An arginine on a helix of the putative arsenate reductase from Neisseria gonorrhoeae marks this binding site, a positive charge among aspartates and exposed leucines. The binder is an antibody Fv.

Target sequence: MSEIKIFHNPRCSKSRAAVSLLEERGIAAEAVKYLDTPPDLSELKDIFNKLGLESARGMMRVKDDLYKELGLDNPDLDNDALLRAIADHPALLERPIVLGKR

Starting design: VH: EVQLVQSGAEVKKPGASVKVSCKASGYTFTGYTMHWVRQAPGQGLEWIGYIQLYEDIKTYARKFQGRVTMTADTSTSTVYMELSSLRSEDTAVYYCARRSDIPASGLAYWGQGTLVTVSS VL: DVQVTQSPSSLSASVGDRVTITCRSSQSLLLSSNRNYLSWYLHKPGKAPQLLIYEASKRASGVPDRFSGSGSGTDFTLTISSLQPEDFATYYCQQDLSSPYTFGQGTKVEIK

Co-folded model of the target and the binder:
């Protein structure tokens, strides 16, 4: 059986809806409450690779005031720097994230 | 100029609690993590944990889990570390430290340290 | 947890000497962008620690050129090319790839 992980913010209605949808359809998933146990840089790199992204911005909330305040639109920042920003500020993580074995 | 100013030395008895403060200035308080590091006499530096101030999320080293609580007051730009159930081996200088600016890494800015002495 | 171990535990040297200190990590600290998440600190009694090197080899702002870092993966070296009187201190490595962000046990550098 495929292990499915969902990175979940229980304070967010979209995140709650995603968890409820999986339960409604009987899909077993491990919910990861990233604001309770935030991922470190190593774990974020694993997520980045599993999502198949070319830029870590694809897993970031780039429209948020926090993103702008941290100057993360700077094109000289590489993916490791952006992932470090997420490790320091889990609120930057675009949610929900659903991971499987694909 | 980034400055981290810590509260003064404390003397405590075993079983008590201590709350050390770290007042930050010279930067956007919620834009950076704040770490706590200690050094017991004759020992090396030991990482205790950190607080993600924007999110108000705390991460502690396993050794301190259940005894340490980190909090912050954004209105005064102050971070607190409280250590409970004190033992003599908790005698140490406690430092707050702020993470370097992105893209740099490491702990670039340090408070002056707070000596906590636990003696009977 | 990632462990970092320093060698030697202490050393004695004269002003002008070249000093090397090693740090070994129980897991690779190298990430895919060729960054190694290993930092070096200087610590004197009664003073706050001072960041010297980050990402294994990059000098922090204001750090003299005599301090350099090298290494990759699991093995790292701090070099002081010509020891000065103010370099008498204890040096620590720290990894910041994976929480908890552990320090080495320290290397005390004593001036003869």
């Amino acid at each position: 059986m495929s292990e499915i992980k969902i990175f979940h913010n229980p304070r967010c209605s979209k995140s709650r809806a995603a968890v409820s949808l999986l339960e409604e359809r009987g899909i077993a998933a491990e919910a990861v409450k990233y604001l309770d146990t935030p991922p470190d840089l190593s774990e974020l790199k694993d997520i980045f690779n599993k999502l198949g992204l070319e830029s870590a911005r694809g897993m970031m909330r780039v429209k948020d005031d926090l993103y702008k305040e941290l100057g993360l639109d700077n094109p000289d920042l590489d993916n490791d720097a952006l992932l470090r920003a997420i490790a320091d500020h889990p609120a930057l993580l675009e949610r929900p994230i659903v991971l499987g074995k694909r | 100029e980034v400055q981290l100013v810590q509260s003064g030395a404390e003397v405590k008895k075993p079983g008590a609690s201590v709350k050390v403060s770290c007042k930050a200035s010279g930067y956007t308080f919620t834009g950076y993590t704040m770490h706590w590091v200690r050094q017991a006499p004759g020992q090396g530096l030991e990482w205790i944990g950190y607080i993600q101030l924007y999110e108000d999320i705390k991460t502690y080293a396993r050794k301190f889990q259940g005894r340490v609580t980190m909090t912050a007051d954004t209105s005064t730009s102050t971070v607190y570390m409280e250590l409970s159930s004190l033992r003599s081996e908790d005698t140490a200088v406690y430092y707050c430290a702020r993470r370097s600016d992105i893209p740099a890494s490491g702990l670039a800015y340090w408070g002056q340290g707070t000596l906590v002495t636990v003696s009977s | 947890d990632v462990q970092v171990t320093q060698s030697p535990s202490s050393l004695s040297a004269s002003v002008g000497d070249r000093v090397t200190i090693t740090c070994r990590s129980s897991q690779s600290l190298l990430l895919s962008s060729n960054r190694n998440y290993l930092s070096w600190y200087l610590h004197k009694p009664g003073k706050a620690p001072q960041l010297l090197i980050y990402e294994a080899s990059k000098r922090a702002s204001g750090v003299p050129d005599r301090f350099s870092g090298s290494g990759s993966g699991t093995d790292f070296t701090l070099t002081i090319s010509s020891l000065q009187p103010e370099d008498f201190a204890t040096y620590y490595c720290q990894q910041d790839l994976s929480s908890p962000y552990t320090f080495g046990q320290g290397t005390k550098v004593e001036i003869k």

Binder residues carry H: for the heavy chain or L: for the light, numbered sequentially along each. Residues without a prefix, such as histidine H89 or leucine L41, belong to the target. All structures and outcomes here come from computation, with nothing measured at the bench.

That arginine, R84, starts in a salt bridge with L:D96, while D88, a helical turn away, pairs with H:R99. Each mutant is built on, and compared with, the working design, the best so far.

The first mutant combines H:Q52Y, L:L31H and L:S33H. H:Q52 hydrogen-bonds to the A87 backbone and rests against D88 and P90, L:L31 contacts L41, K45 and D80, and L:S33 has no steady partner. Predicted binding is far weaker, with no reliable placement of the antibody. Crowding by tyrosine or loss of the leucine's hydrophobic contact could be responsible.

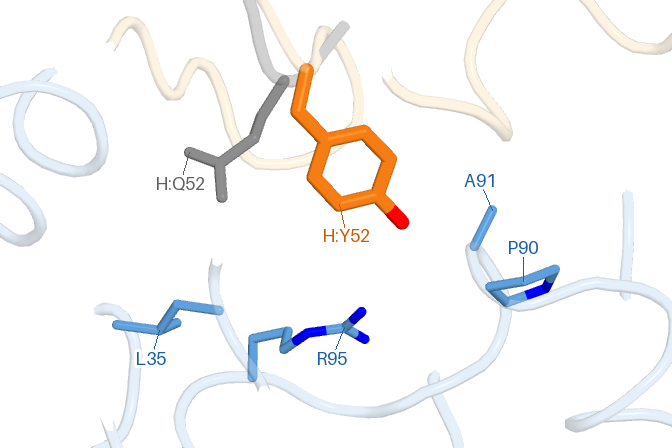
H:Q52Y near L35, P90 and A91, with the old binder overlaid on the new pose (old side chain gray, new orange, target blue). Only one of the repeated predictions is pictured each time, with dashes for its possible hydrogen bonds; the discussion ignores those that don't recur across predictions.

Next come H:R99Y, L:S33H and L:Y101E. H:R99 lies against R84 as it pairs with D88, L:S33 is free, and L:Y101 grazes D40 and R84. The modelled interaction gets much weaker and its geometry is uncertain. Tyrosine cannot replace the salt bridge to D88, which may contribute.

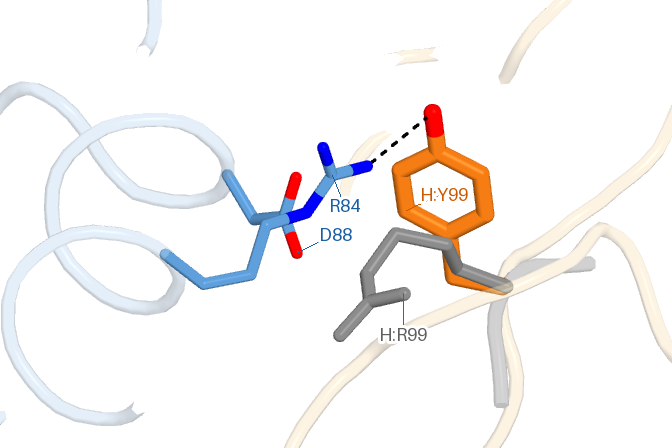
H:R99Y with R84 and D88.

H:I57V shortens a side chain touching L35, P38 and P90, L:Y37L replaces a ring lying on L41, and L:S99I alters a residue whose backbone bonds to D40. This mutant is far less likely to bind, by the model. No dependable pose emerges, so lost packing from the two smaller side chains is only a guess.

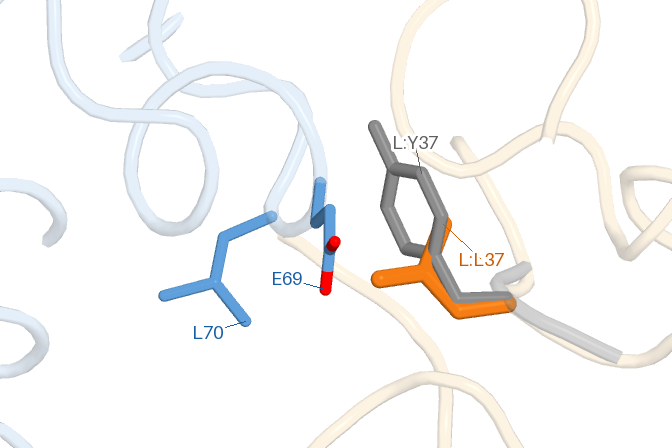
L:Y37L near E69 and L70, with the old binder overlaid on the new pose.

H:Q52R revisits the glutamine at A87, D88 and P90. With it come H:P103V, where proline skims L77 and A81, and L:L97Y, where leucine contacts L41 and S42. Predicted binding is improved, and this becomes the working design. H:R52 keeps the old contacts and reaches P38, H:V103 settles against L77 and A81, and H:I102 shifts from A85 to L70. L:Y97 retains only packing against S42, losing a backbone hydrogen bond. Positive charge near D88 and fuller hydrophobic contact are both plausible benefits.

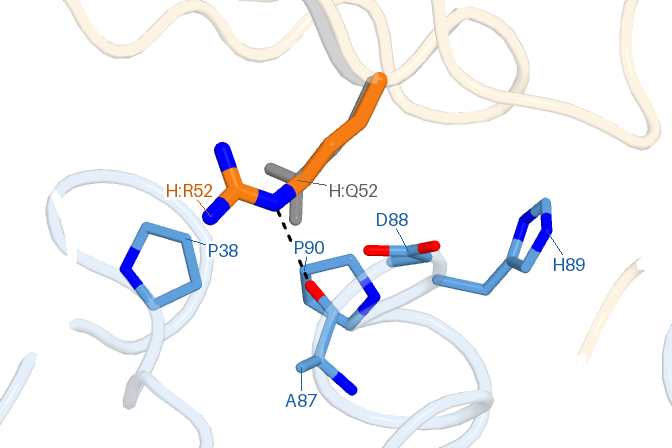
H:Q52R with P38, A87, D88 and P90.

In CDR-L1, L:S32N changes a serine bonded to D80, and L:R35H an arginine that touches D80 and forms a salt bridge with D78. The pair is expected to reduce affinity. L:N32 still bonds to D80 and L:H35 hydrogen-bonds to D78, but a mostly neutral histidine probably suits this acidic patch less well.

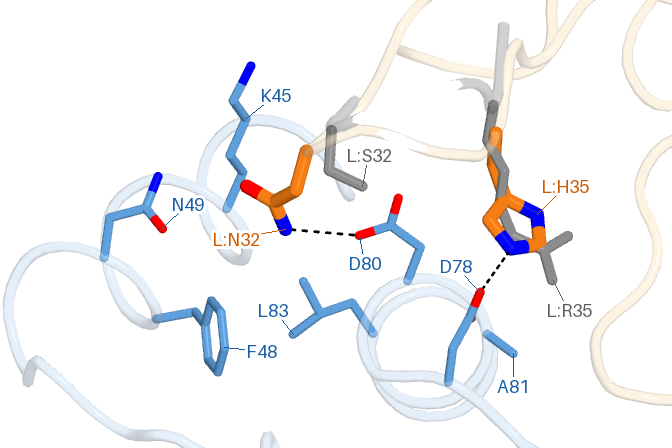
L:S32N and L:R35H with K45, D78 and D80.

The next mutant carries H:T30H, at the fringe of H89; H:I57H, over L35 and P38; and L:L31I, against L41, K45 and D80. Predicted binding is reduced. H:H30 bonds to E69 and H:H57 to the D36 backbone, but H:H57 leaves L35 and L:I31 leaves L41. The new hydrogen bonds apparently do not repay the lost hydrophobic packing.

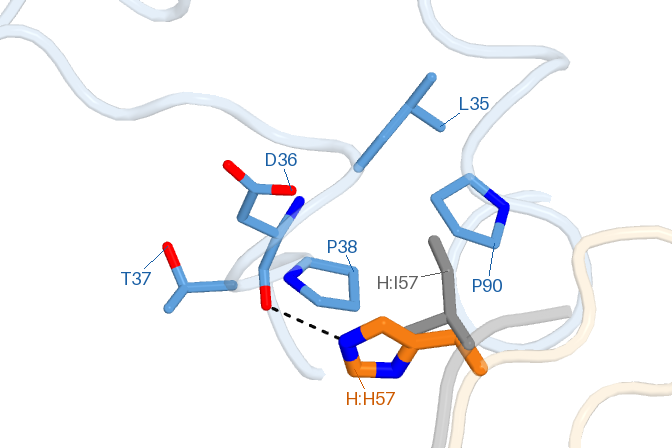
H:I57H with L35, D36 and P38.

L:D96Y replaces the salt-bridge partner of R84, and L:S98K a serine hydrogen-bonded to D40. By the model, binding becomes much less likely, and the complex has no trustworthy arrangement. Removing the negative charge beside R84 is a natural suspect, although the lysine may also matter.

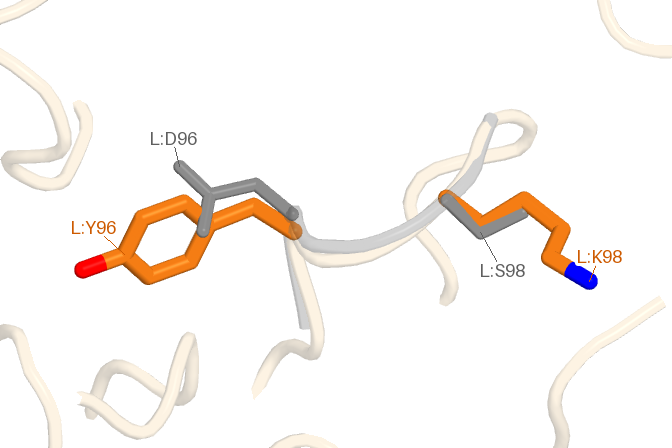
L:D96Y and L:S98K, with the old binder overlaid on the new pose and no target residue close enough to draw.

H:I57A trims the side chain on L35 and P38, H:V103P restores proline where valine meets L77 and A81, and L:S32I removes a hydroxyl at D80. The modelled interaction gets weaker. L:I32 finds K45 and F48, but H:A57 hardly reaches P38, H:P103 loses A81, and H:I102 returns from L70 to A85. The heavy-chain losses seem to outweigh the light-chain gain.

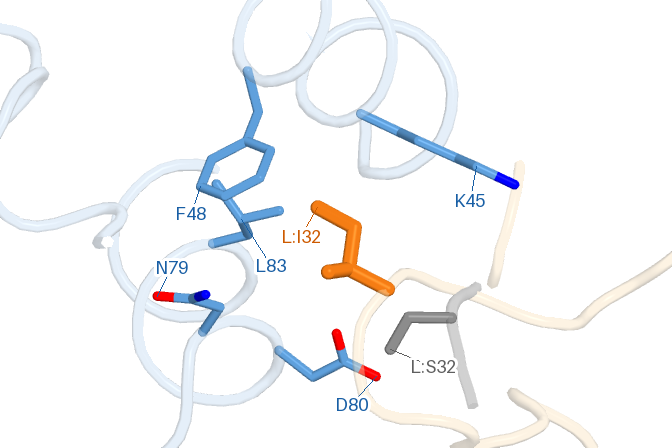
L:S32I with K45, F48 and D80.

H:R52Q reverts the arginine spanning P38, A87, D88 and P90, while H:I102P changes the residue on L70. Predicted binding is slightly weaker. Proline still touches L70, and glutamine bonds to the backbones of A87 and D88 but misses P38. The largely preserved contacts may explain the small cost.

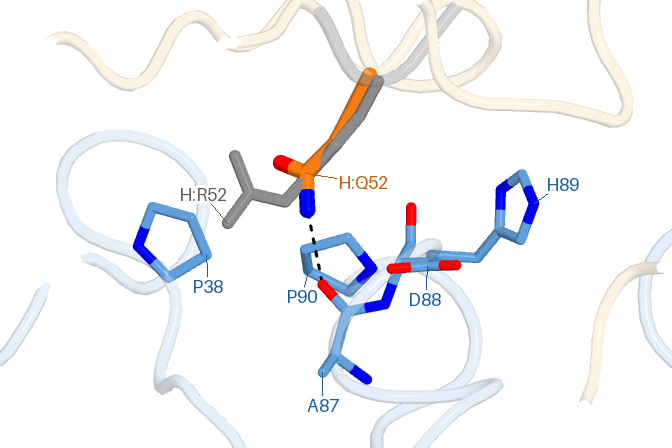
H:R52Q with P38, A87, D88 and P90.

H:E55G removes a side chain that lies along H89, P90 and A91 and bonds to the A91 backbone. It comes with H:I57V, at L35 and P38, and L:D96E, which lengthens the partner of R84. Predicted binding is greatly reduced, leaving no credible pose. Glycine may loosen CDR-H2, though even the two conservative substitutions could disturb a close fit.

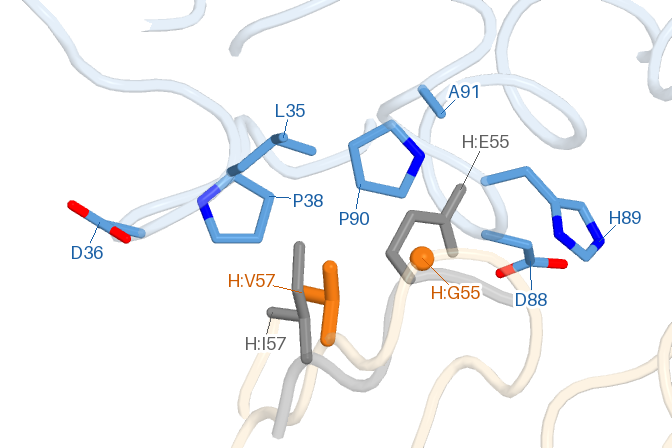
H:E55G and H:I57V with L35, P38, H89, P90 and A91.

H:T33E alters a threonine resting on D88, and L:S33N a serine just brushing D80. Together they are expected to reduce affinity sharply. The new contacts are too uncertain to read, but repulsion between glutamate and D88 is a reasonable inference.

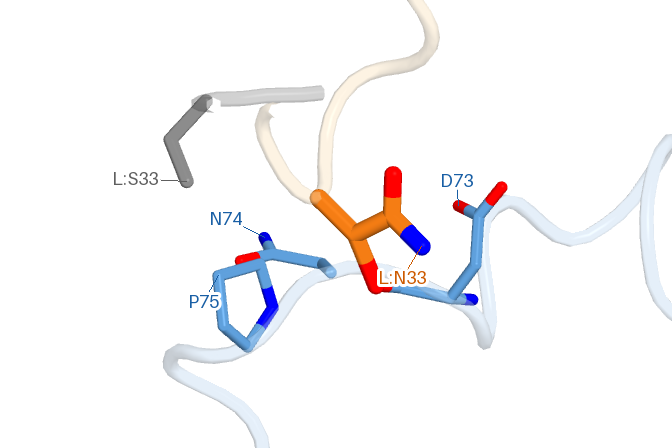
L:S33N near D73, N74 and P75, with the old binder overlaid on the new pose.

H:Y54F takes the hydroxyl from a ring on L66 and A91, L:S33Y enlarges the serine near D80, and L:Y97L reverts the residue on S42. Predicted binding is essentially unchanged, and the working design stays. H:F54 keeps both contacts, suggesting that the ring does the work. L:Y33 covers D78, N79 and D80, and L:L97 regains L41 and its backbone bond to S42. Losses elsewhere, at L77 and D80, may cancel these gains.

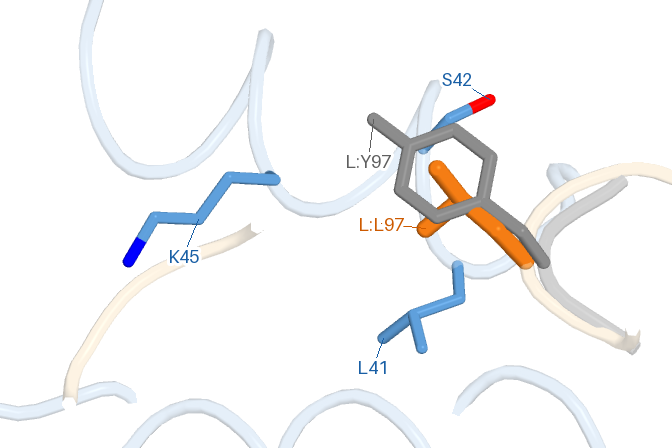
L:Y97L with L41, S42 and K45.

H:Y32N and L:Y97H replace two tyrosines, one in marginal contact with H89 and the other against S42. The modelled interaction gets far weaker, with no settled pose. These modest contacts do not explain so large an effect.

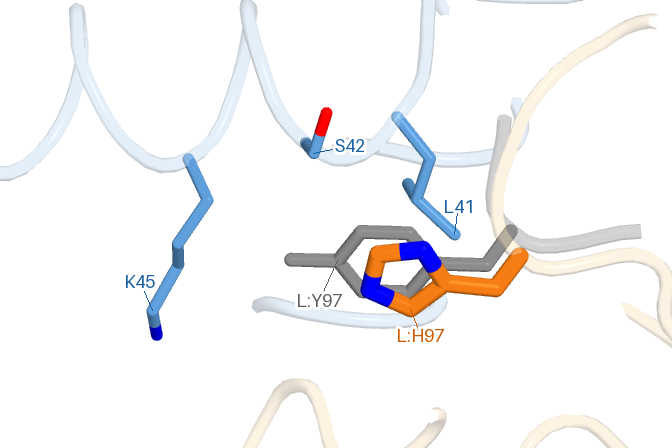
L:Y97H with L41, S42 and K45.

H:R99H changes the salt-bridge partner of D88, L:Y37K the ring on L41, and L:Y97M the ring on S42. The model finds this mutant much less likely to bind and cannot place it reliably. Charge offers a possible reason, since D88 loses a positive partner while a lysine arrives near R84.

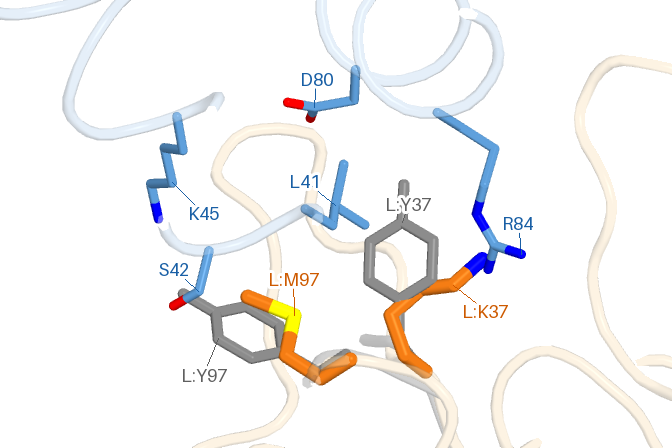
L:Y37K and L:Y97M with L41, S42, D80 and R84.

H:T30L, at the edge of H89, is joined by H:T33Y and H:R52M, which replace two residues touching D88. Predicted binding is much weaker, and no clear pose remains. Tyrosine may be too bulky for the threonine's place, and methionine lacks the arginine's charge and its side-chain hydrogen bond to A87.

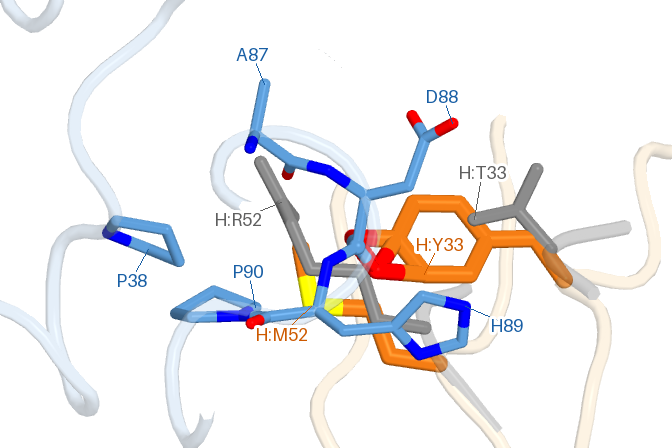
H:R52M and H:T33Y with P38, A87, D88 and P90.

H:G31Y adds a side chain where only the backbone bonds to H89. Alongside are H:D101S, at a position without steady contact, and L:S99T, where serine now only grazes D40. The set is expected to enhance affinity, and all three substitutions enter the working design. H:Y31 keeps the backbone bond, lies against E69 and L70, and hydrogen-bonds to E69. The L:T99 backbone bonds to D40 and L:Y101 to R84, though H:V103 slips off L77. Covering fresh surface while keeping an existing bond probably helps, but no substitution is tested alone.

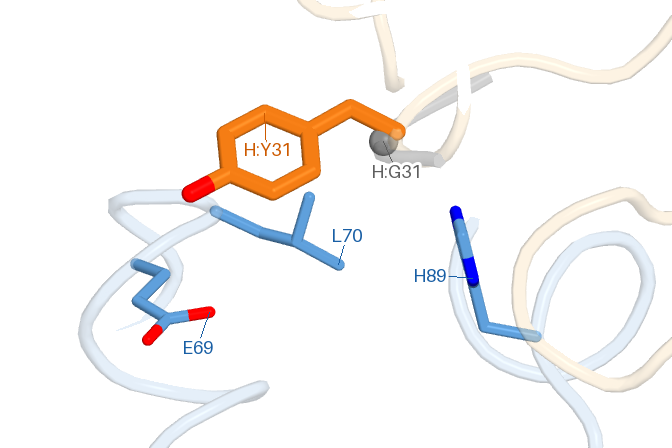
H:G31Y with E69, L70 and H89.

H:Y32T changes the ring skimming H89, H:E55H the glutamate bonded to H89 and A91, and H:I102Y the isoleucine on L70. Predicted binding is sharply reduced. H:Y102 spreads over L70, L72 and A85, but H:T32 has no steady contact and H:H55 keeps only packing against A91. As with glycine at H:55, losing the glutamate's hold around H89 and P90 is a likely factor.

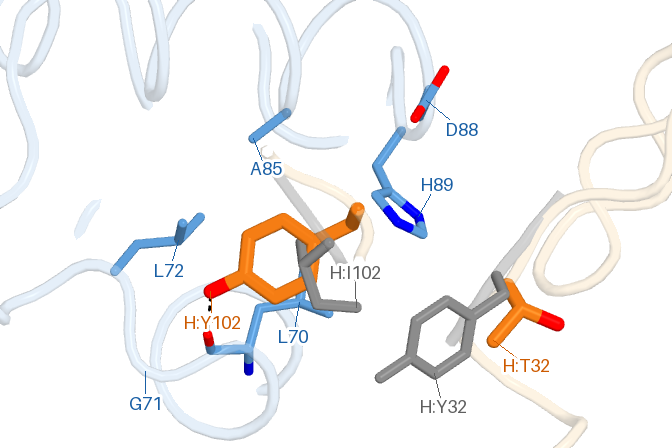
H:I102Y and H:Y32T with L70, L72, A85 and H89.

L:Y37E replaces a tyrosine that touches L41 and bonds to the D80 backbone, and L:T99Y a threonine whose backbone bonds to D40. The modelled interaction gets stronger, and both are kept. L:E37 stays against L41 and adds a salt bridge to R84, while L:Y99 keeps the backbone bond and packs against D40. H:Y31 and H:E55 give up hydrogen bonds to E69 and A91, respectively. Charge pairing may explain why glutamate is accepted at L:37 when mutants with leucine or lysine were not, though each came with other substitutions.

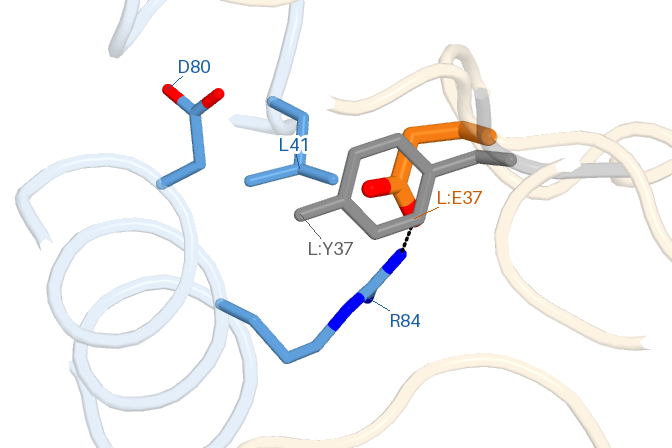
L:Y37E with L41, D80 and R84.

This working design is the best overall, with predicted binding far stronger than at the start. It carries H:G31Y, H:Q52R, H:D101S, H:P103V, L:Y37E, L:L97Y and L:S99Y.

Final design: VH: EVQLVQSGAEVKKPGASVKVSCKASGYTFTYYTMHWVRQAPGQGLEWIGYIRLYEDIKTYARKFQGRVTMTADTSTSTVYMELSSLRSEDTAVYYCARRSSIVASGLAYWGQGTLVTVSS VL: DVQVTQSPSSLSASVGDRVTITCRSSQSLLLSSNRNELSWYLHKPGKAPQLLIYEASKRASGVPDRFSGSGSGTDFTLTISSLQPEDFATYYCQQDYSYPYTFGQGTKVEIK

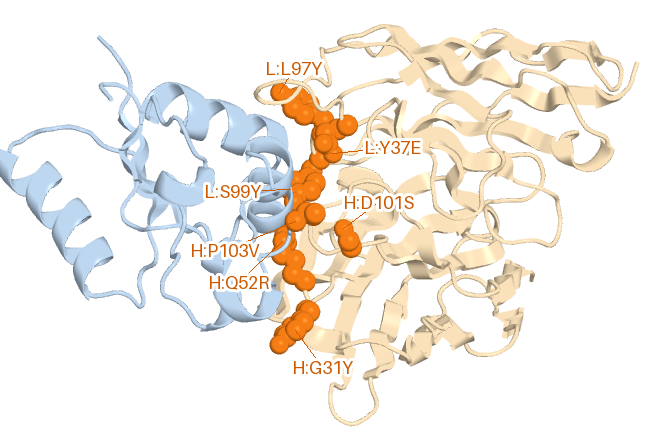
The final complex, with the target pale blue, the binder pale orange and side chains that differ from the start as orange spheres.

The predictions favor a binder that matches the two central charges, with acids at L:96 and L:37 for R84, and arginines at H:99 and, less decisively, H:52 near D88. They also favor a small neutral residue at H:33 and glutamate at H:55 beside H89 and P90. Around this center they prefer hydrophobic contact: isoleucine at H:57 on L35 and P38, leucine at L:31 on L41, valine at H:103 on L77 and A81, and tyrosine at H:31 on E69 and L70. Along D40 to S42, tyrosine fits at L:99, and either tyrosine or leucine at L:97.

Since substitutions always came in groups, each preference is an inference. On that footing, the predictions argue against placing an acid beside D88 or a lysine at L:37, removing either original salt bridge to R84 or D88, and trading established hydrophobic packing for hydrogen bonds at the rim.